# Fitting an antibody to a loop and helix on a FeoA-like protein

How can an antibody grip a surface made largely of small side chains and exposed backbone, with greasy and charged groups close by? That was the problem posed by a loop and neighboring helices of a ferrous iron transporter FeoA-like domain-containing protein from unclassified Candidatus Omnitrophota. All structures and binding changes here were computed by a model, not measured.

Target sequence: MKKISLVQMKANQRGKIFEIASGSALVARLMSMGIYKGREITKLSHFALRGPVTLKVGRTVMALGHGMASKIIVEIE

Starting antibody Fv: VH: QVQLQESGPGLVKPSETLSLTCTVSGYSITGNAYWNWIRQPFGKGLEWMGYITSSGFVIFNPSLKNRVTISRDTSKNQFSLKLSSVTAADTAVYYCARFDLRDVDGYWGQGTTVTVSS VL: DIQMTQSPSSLSASVGDRVTITCRASQDISDILNWYQQKPGKAPKLLIYYADKLQSGVPSRFSGSGSGTDYTFTISSLQPEDIATYFCQQGYSVPETFGGGTKLEIK

The predicted pose of the binder on its target:
């Protein structure tokens, strides 16, 4: 099991959120969006250098800014 | 109702280690929350020192140059702070605080004053 | 680290006055900003979260606004019990950082 940030994941890679290493209030907002420890996610795309990251969470596709995505630590196989 | 209470020595000698404990009641420290230490020198601003998560993941303020240790004792529902190599600049009121992940809140302890003096 | 620049550092106003305090973040914090009230000898009390959301039990004369890097806290009609120090906090990134505070006094 390897732990990387969401921005470091490859396109179409699956993983499980291990921790969110952000300020506490951002963690609460991400949780309300369905992004929390233990949630399975799939990274869909990442625009080059500092662009948004798109991901699939359950049946929902969403985009996160690079700054938020960089704070999400994902466990991959 | 959630209550947080800081405890520990009020006086610490220079170069020694400051050690504080936060006792939590009304909520399990393994719940969905981040557990913080924050300090405030008299008449000055607040400084975030670090947090420990429900899973035991710890992040420190890098300005404290690895002098900080944060740990927990789940059997006593407590989390603790150690600050090594203290100087007079570490004299402050120390707060523990909970930030709940399901509802945004900010429960703070009453604060405990620690003085660093010979 | 995200620096929070709060102004003014102190303020004196009369009961009934509109009071405005500002915080500027050194980078975008996506509205992840809290406002606290701290009375002498007491722990800080959360008033506003996510820039503009009023915490339960907080009087409606308190409000927040702003986005990106620039945020404003307002007391619409100052009351005698509002004597305190007010400060902002970004909860977006670690280390979490606080504004320098505004000491509010009533004439």
């Amino acid at each position: 099991m390897k732990k990387i940030s969401l921005v470091q994941m490859k396109a179409n890679q699956r993983g499980k959120i291990f921790e969110i290493a952000s300020g506490s209030a951002l963690v609460a907002r991400l949780m309300s969006m369905g992004i929390y420890k233990g949630r399975e996610i799939t990274k869909l795309s990442h625009f080059a250098l500092r662009g948004p990251v798109t991901l699939k969470v359950g049946r929902t596709v969403m985009a996160l800014g690079h700054g938020m995505a960089s704070k999400i630590i994902v466990e991959i196989e | 109702q959630v209550q947080l209470q800081e405890s520990g020595p009020g006086l610490v000698k220079p170069s020694e280690t400051l050690s504080l404990t936060c006792t939590v009641s009304g909520y399990s420290i393994t719940g969905n929350a981040y557990w913080n230490w924050i300090r405030q020198p008299f008449g000055k601003g607040l400084e975030w020192m670090g947090y420990i998560t429900s899973s035991g993941f710890v992040i420190f303020n890098p300005s404290l140059k690895n002098r900080v240790t944060i740990s927990r004792d789940t059997s006593k529902n407590q989390f603790s702070l150690k600050l090594s190599s203290v100087t007079a600049a570490d004299t402050a009121v120390y707060y523990c605080a909970r930030f709940d992940l399901r509802d945004v809140d900010g429960y703070w302890g009453q604060g405990t004053t620690v003085t660093v003096s010979s | 680290d995200i620096q929070m620049t709060q102004s003014p550092s102190s303020l004196s106003a009369s009961v009934g006055d509109r009071v405005t305090i500002t915080c500027r973040a050194s980078q975008d914090i996506s509205d992840i900003l809290n406002w606290y009230q701290q009375k002498p000898g007491k722990a800080p009390k959360l008033l506003i979260y996510y820039a503009d959301k009023l915490q339960s039990g907080v009087p409606s004369r308190f409000s927040g606004s702003g986005s990106g890097t620039d945020y404003t806290f307002t007391i619409s009609s100052l009351q005698p019990e509002d004597i305190a120090t007010y400060f902002c906090q970004q909860g977006y990134s670690v280390p979490e950082t606080f504004g320098g505070g505004t000491k509010l006094e009533i004439k």

Numbering runs sequentially along each chain, and antibody residues are marked heavy or light. Each candidate was made from the running best, initially the starting antibody, and compared with it.

## Light E96->T

Light E96, in CDR-L3, lay against target G23 and hydrogen-bonded to the backbone and side chain of target S24. For this binder, E96->T was predicted to hinder binding severely. No reliable pose emerged, perhaps because threonine was too short to reach those partners.

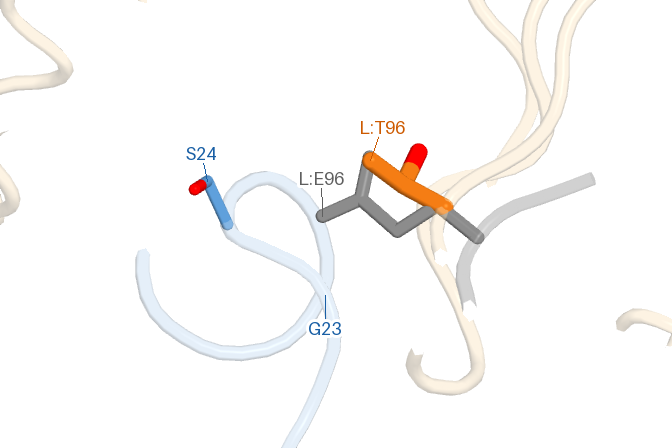
Light E96->T near target G23 and S24, with the old side chain gray, the new one orange and target residues blue. Each close-up shows one of several predicted models, with close polar atoms joined by dashes; the description keeps to bonds found in a majority of the models.

## Light Y50->Q

Light Y50, in CDR-L2, packed against target A25 and R29, with hydrogen bonds to their backbone. All told, the Y50->Q variant was predicted to bind about as well, and it was not kept. Glutamine only grazed target R29, suggesting that the tyrosine's contacts were dispensable.

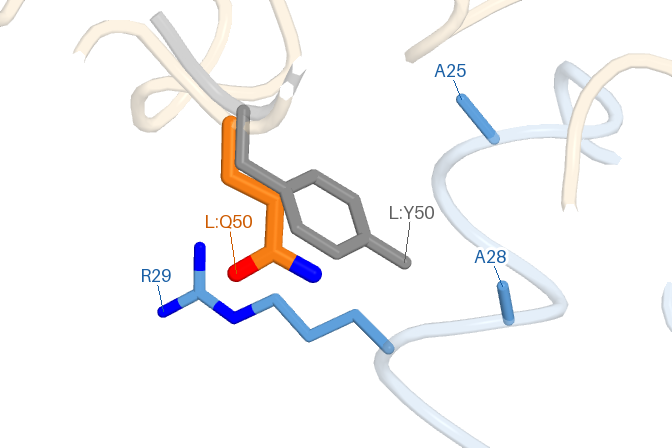
Light Y50->Q near target A25, A28 and R29.

## Heavy N36->H, light V94->N and light E96->L

Heavy N36 (CDR-H1) brushed target S24, light V94 (CDR-L3) skimmed target A21 to G23, and light E96 hydrogen-bonded to target S24. With all three replaced, the modelled binder was far looser than the running best. It had no dependable pose. Losing the glutamate again was a plausible cause, though the substitutions could not be separated.

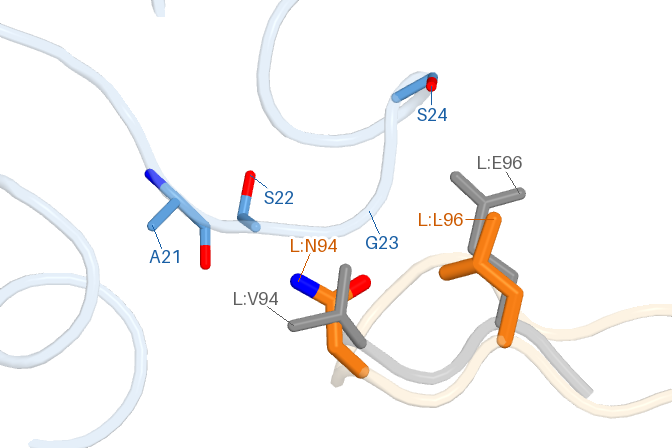
Light V94->N and E96->L, laid onto the earlier design's pose, near target A21 to S24.

## Heavy Y34->E

Heavy Y34, in CDR-H1, hydrogen-bonded to the backbone of target I20 and packed against target S24 and V27. Following Y34->E, the predicted complex was much less stable. The model could not place the antibody convincingly. Glutamate probably failed to replace the ring's packing and may have been repelled by target E19.

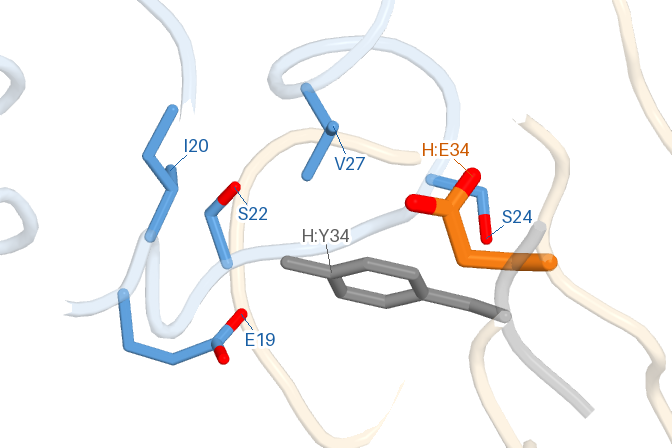
Heavy Y34->E near target E19, I20, S24 and V27.

## Light S93->H

Light S93, in CDR-L3, made only glancing contact with target G23 and K71. Computationally, the binder carrying S93->H bound unfavorably compared with the running best. Histidine gained a hydrogen bond to target K71, so the contacts did not explain the decline.

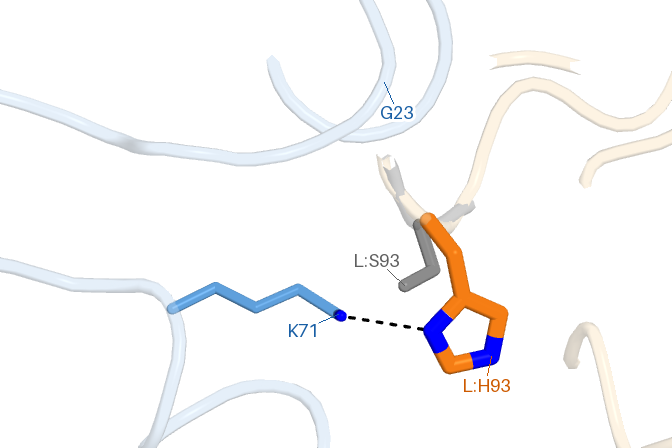
Light S93->H near target G23 and K71.

## Heavy S55->A, heavy R102->A and light Y50->W

Heavy S55 (CDR-H2) hydrogen-bonded to target E19 and touched target K37, heavy R102 (CDR-H3) had no lasting contact, and light Y50 lay on target A25 and R29. Against the target, this variant was predicted to perform on par with the running best, and it was set aside.

The tryptophan packed on target A28 and R29 and kept the backbone bond to target A25. Heavy A55 lost the bond to target E19, while heavy Y34 gained one. These and other shifts may have cancelled out.

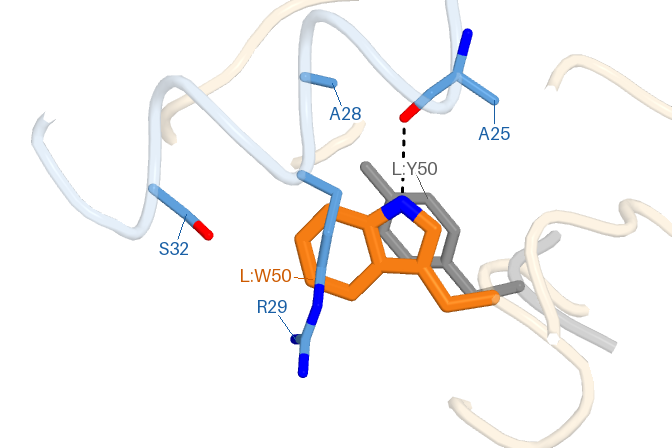
Light Y50->W near target A25, A28, R29 and S32.

## Light I32->V

Light I32, in CDR-L1, rested on target A25, L26 and R29. For this binder, I32->V was essentially neutral for predicted binding, and isoleucine stayed. Valine lost target R29 but still covered the two nonpolar residues, which apparently sufficed.

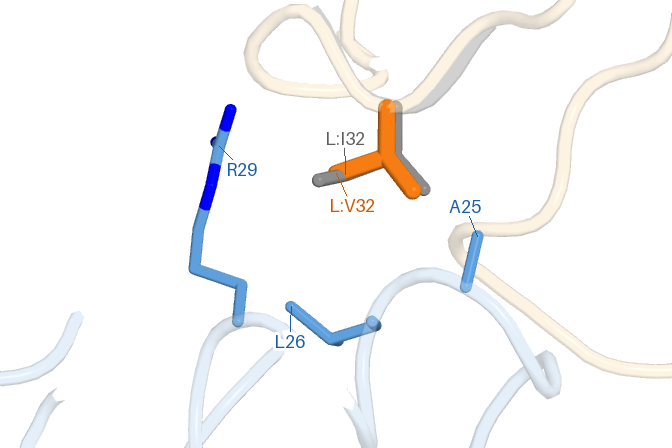
Light I32->V near target A25, L26 and R29.

## Heavy N36->G, heavy I59->V and light G91->Y

Heavy N36 grazed target S24, heavy I59 (CDR-H2) packed on target A21, and light G91 (CDR-L3) hydrogen-bonded backbone to backbone with target A25 and L26. All told, this variant was predicted to bind far more weakly. No credible pose was found. Tyrosine may have crowded the close backbone approach, but the other substitutions could have contributed.

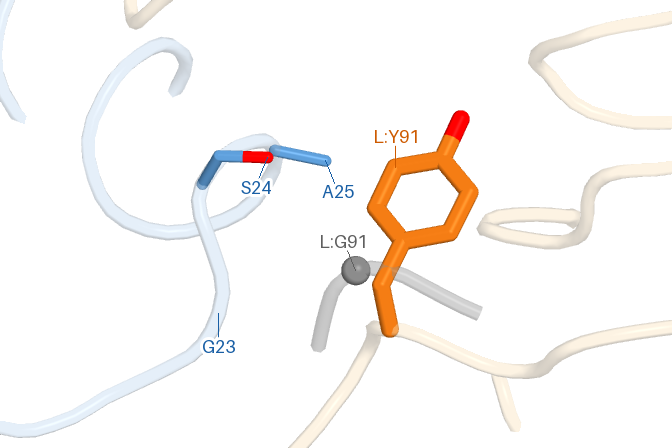
Light G91->Y near target G23, S24 and A25.

## Heavy Y51->L

Heavy Y51, in CDR-H2, hydrogen-bonded to the backbone of target S22. When Y51->L was evaluated, the result was a looser predicted binder than the running best. Leucine scarcely reached target S22 and S24, and light Y50 lost hold of target A25. New hydrogen bonds from heavy Y34 and N36 apparently could not compensate for the missing tyrosine.

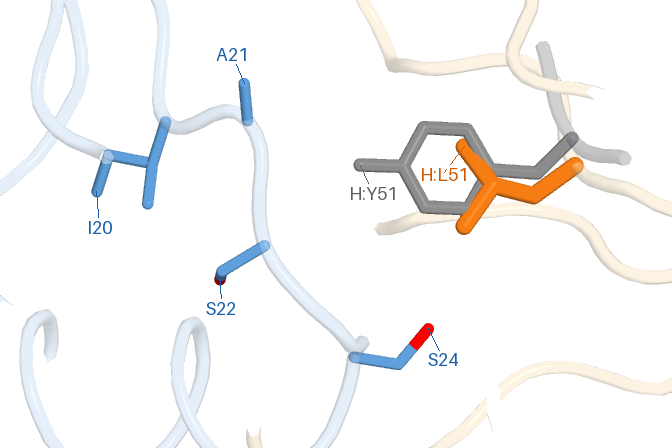
Heavy Y51->L near target I20, A21, S22 and S24.

## Light G91->H

Light G91, the backbone partner of target A25 and L26, was now changed alone. Following G91->H, the modelled complex was far less stable. Again no trustworthy pose formed, supporting the inference that this spot had no room for a bulky side chain.

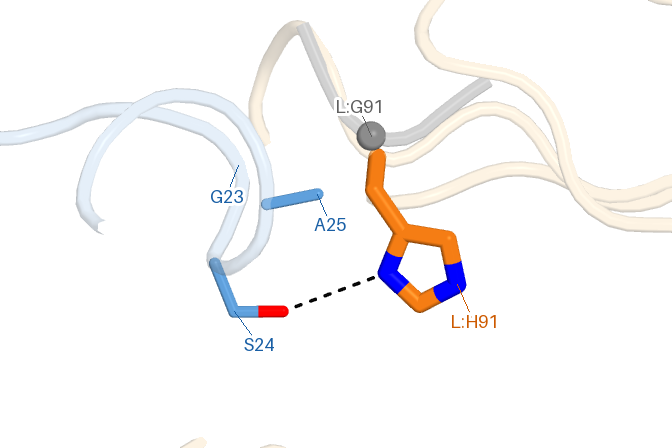
Light G91->H near target G23, S24 and A25.

## Heavy F57->H

Heavy F57, in CDR-H2, packed against target E19. Computationally, the binder carrying F57->H bound favorably by comparison and became the running best. Histidine only brushed the glutamate, so no new contact explained the gain. A polar ring may have been a better neighbor for the carboxylate.

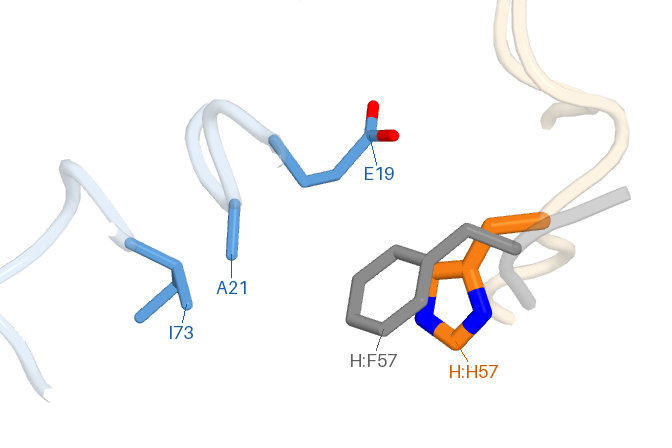
Heavy F57->H near target E19, A21 and I73.

## Light Y92->D

Light Y92, in CDR-L3, packed against target L26, M68 and K71 and shared a backbone hydrogen bond with target G23. Against the target, the Y92->D variant performed far worse in the prediction. Aspartate kept that bond and formed a salt bridge with target K71, but the packing vanished, as did bonds from light Y50 and G91 to target A25. Covering the greasy patch probably mattered more than pairing charges.

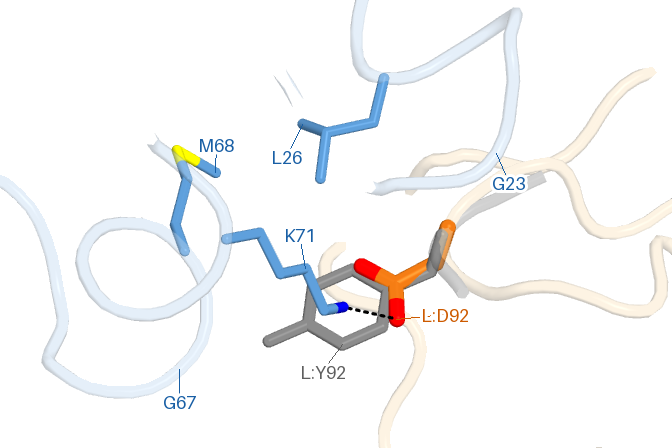
Light Y92->D near target G23, L26, M68 and K71.

## Heavy H57->R, heavy I59->F and light V94->I

In the running best, heavy H57 barely met target E19, heavy I59 grazed target A21, and light V94 skimmed target A21 to G23. For this binder, the three substitutions together helped predicted binding, and all were carried forward.

Arginine formed a salt bridge with target E19, phenylalanine packed on target E19 and A21, and isoleucine settled against target S22. Elsewhere, heavy L101 reached target V27 and M31, and light S93 bonded to target K71, although heavy Y34 lost its backbone bond. Charge pairing and fuller packing both plausibly helped, but no substitution could be credited alone.

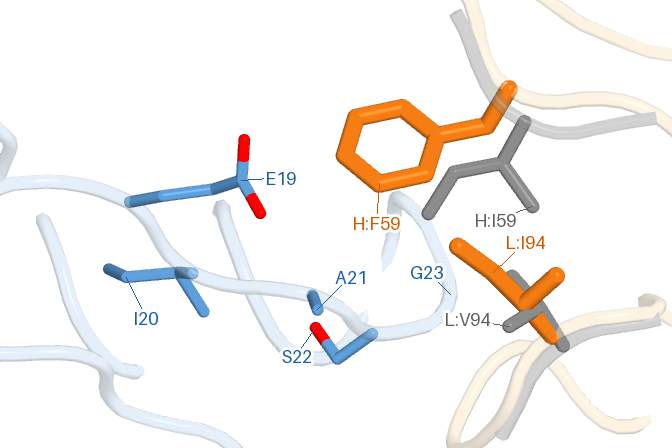
Light V94->I and heavy I59->F near target E19 to G23.

## Heavy Y51->Q

Heavy Y51 still hydrogen-bonded to the backbone of target S22. All told, the Y51->Q variant was predicted to bind more weakly. Like leucine, glutamine made only faint contact with target S22 and S24, suggesting that the bond needed tyrosine's reach as well as polarity.

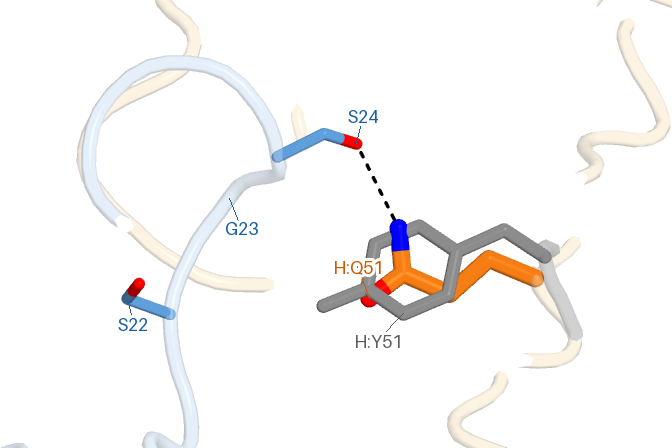
Heavy Y51->Q near target S22, G23 and S24.

## Heavy G106->Y

Heavy G106, in CDR-H3, had no persistent target contact. Evaluating G106->Y gave a tighter predicted binder, which became the running best. Tyrosine made no steady contact either, while heavy F99 gained packing on target A25 and heavy Y34 lost it on target S24. The benefit was presumably indirect, perhaps through the loop's shape.

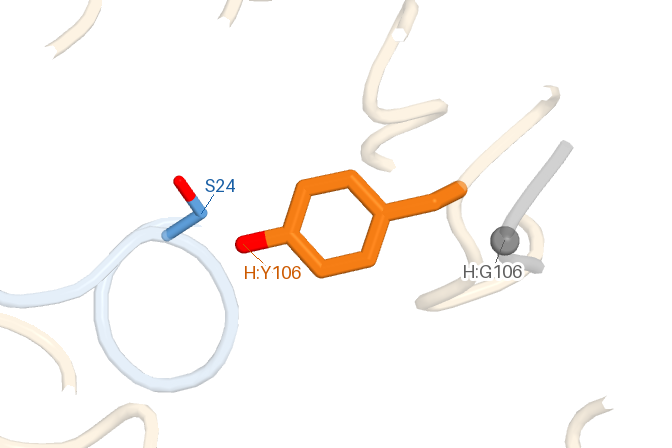
Heavy G106->Y shown with target S24.

## The resulting antibody

The best design overall carried heavy F57->R, I59->F and G106->Y with light V94->I. It had a confidently modelled interface and was predicted to bind far better than the starting antibody.

Final sequence: VH: QVQLQESGPGLVKPSETLSLTCTVSGYSITGNAYWNWIRQPFGKGLEWMGYITSSGRVFFNPSLKNRVTISRDTSKNQFSLKLSSVTAADTAVYYCARFDLRDVDYYWGQGTTVTVSS VL: DIQMTQSPSSLSASVGDRVTITCRASQDISDILNWYQQKPGKAPKLLIYYADKLQSGVPSRFSGSGSGTDYTFTISSLQPEDIATYFCQQGYSIPETFGGGTKLEIK

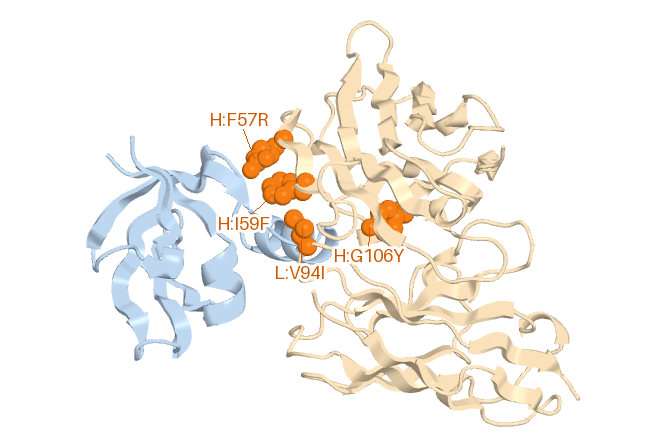
The final complex, with the target pale blue, the antibody pale orange and side chains that differ from the start as orange spheres.

## What this target wants

The predictions favored a close fit along target S22 to L26: tyrosine at heavy 51 reaching the backbone, glutamate at light 96 bonding to target S24, and glycine at light 91 allowing the backbones to meet. They also favored aromatic cover from heavy Y34 on target V27 and from light Y92 on target L26 and its neighbors.

Near target E19, a polar or positive residue at heavy 57 did well. The arginine succeeded as part of a set with larger hydrophobic residues at heavy 59 and light 94. Tyrosine at heavy 106 helped without steady contact, while light 32 and 50 tolerated the changes tried.

The predictions argued against bulk at light 91, histidine at light 93, shorter side chains at heavy 51 or light 96, and acids in place of heavy Y34 or light Y92, even when that created a salt bridge.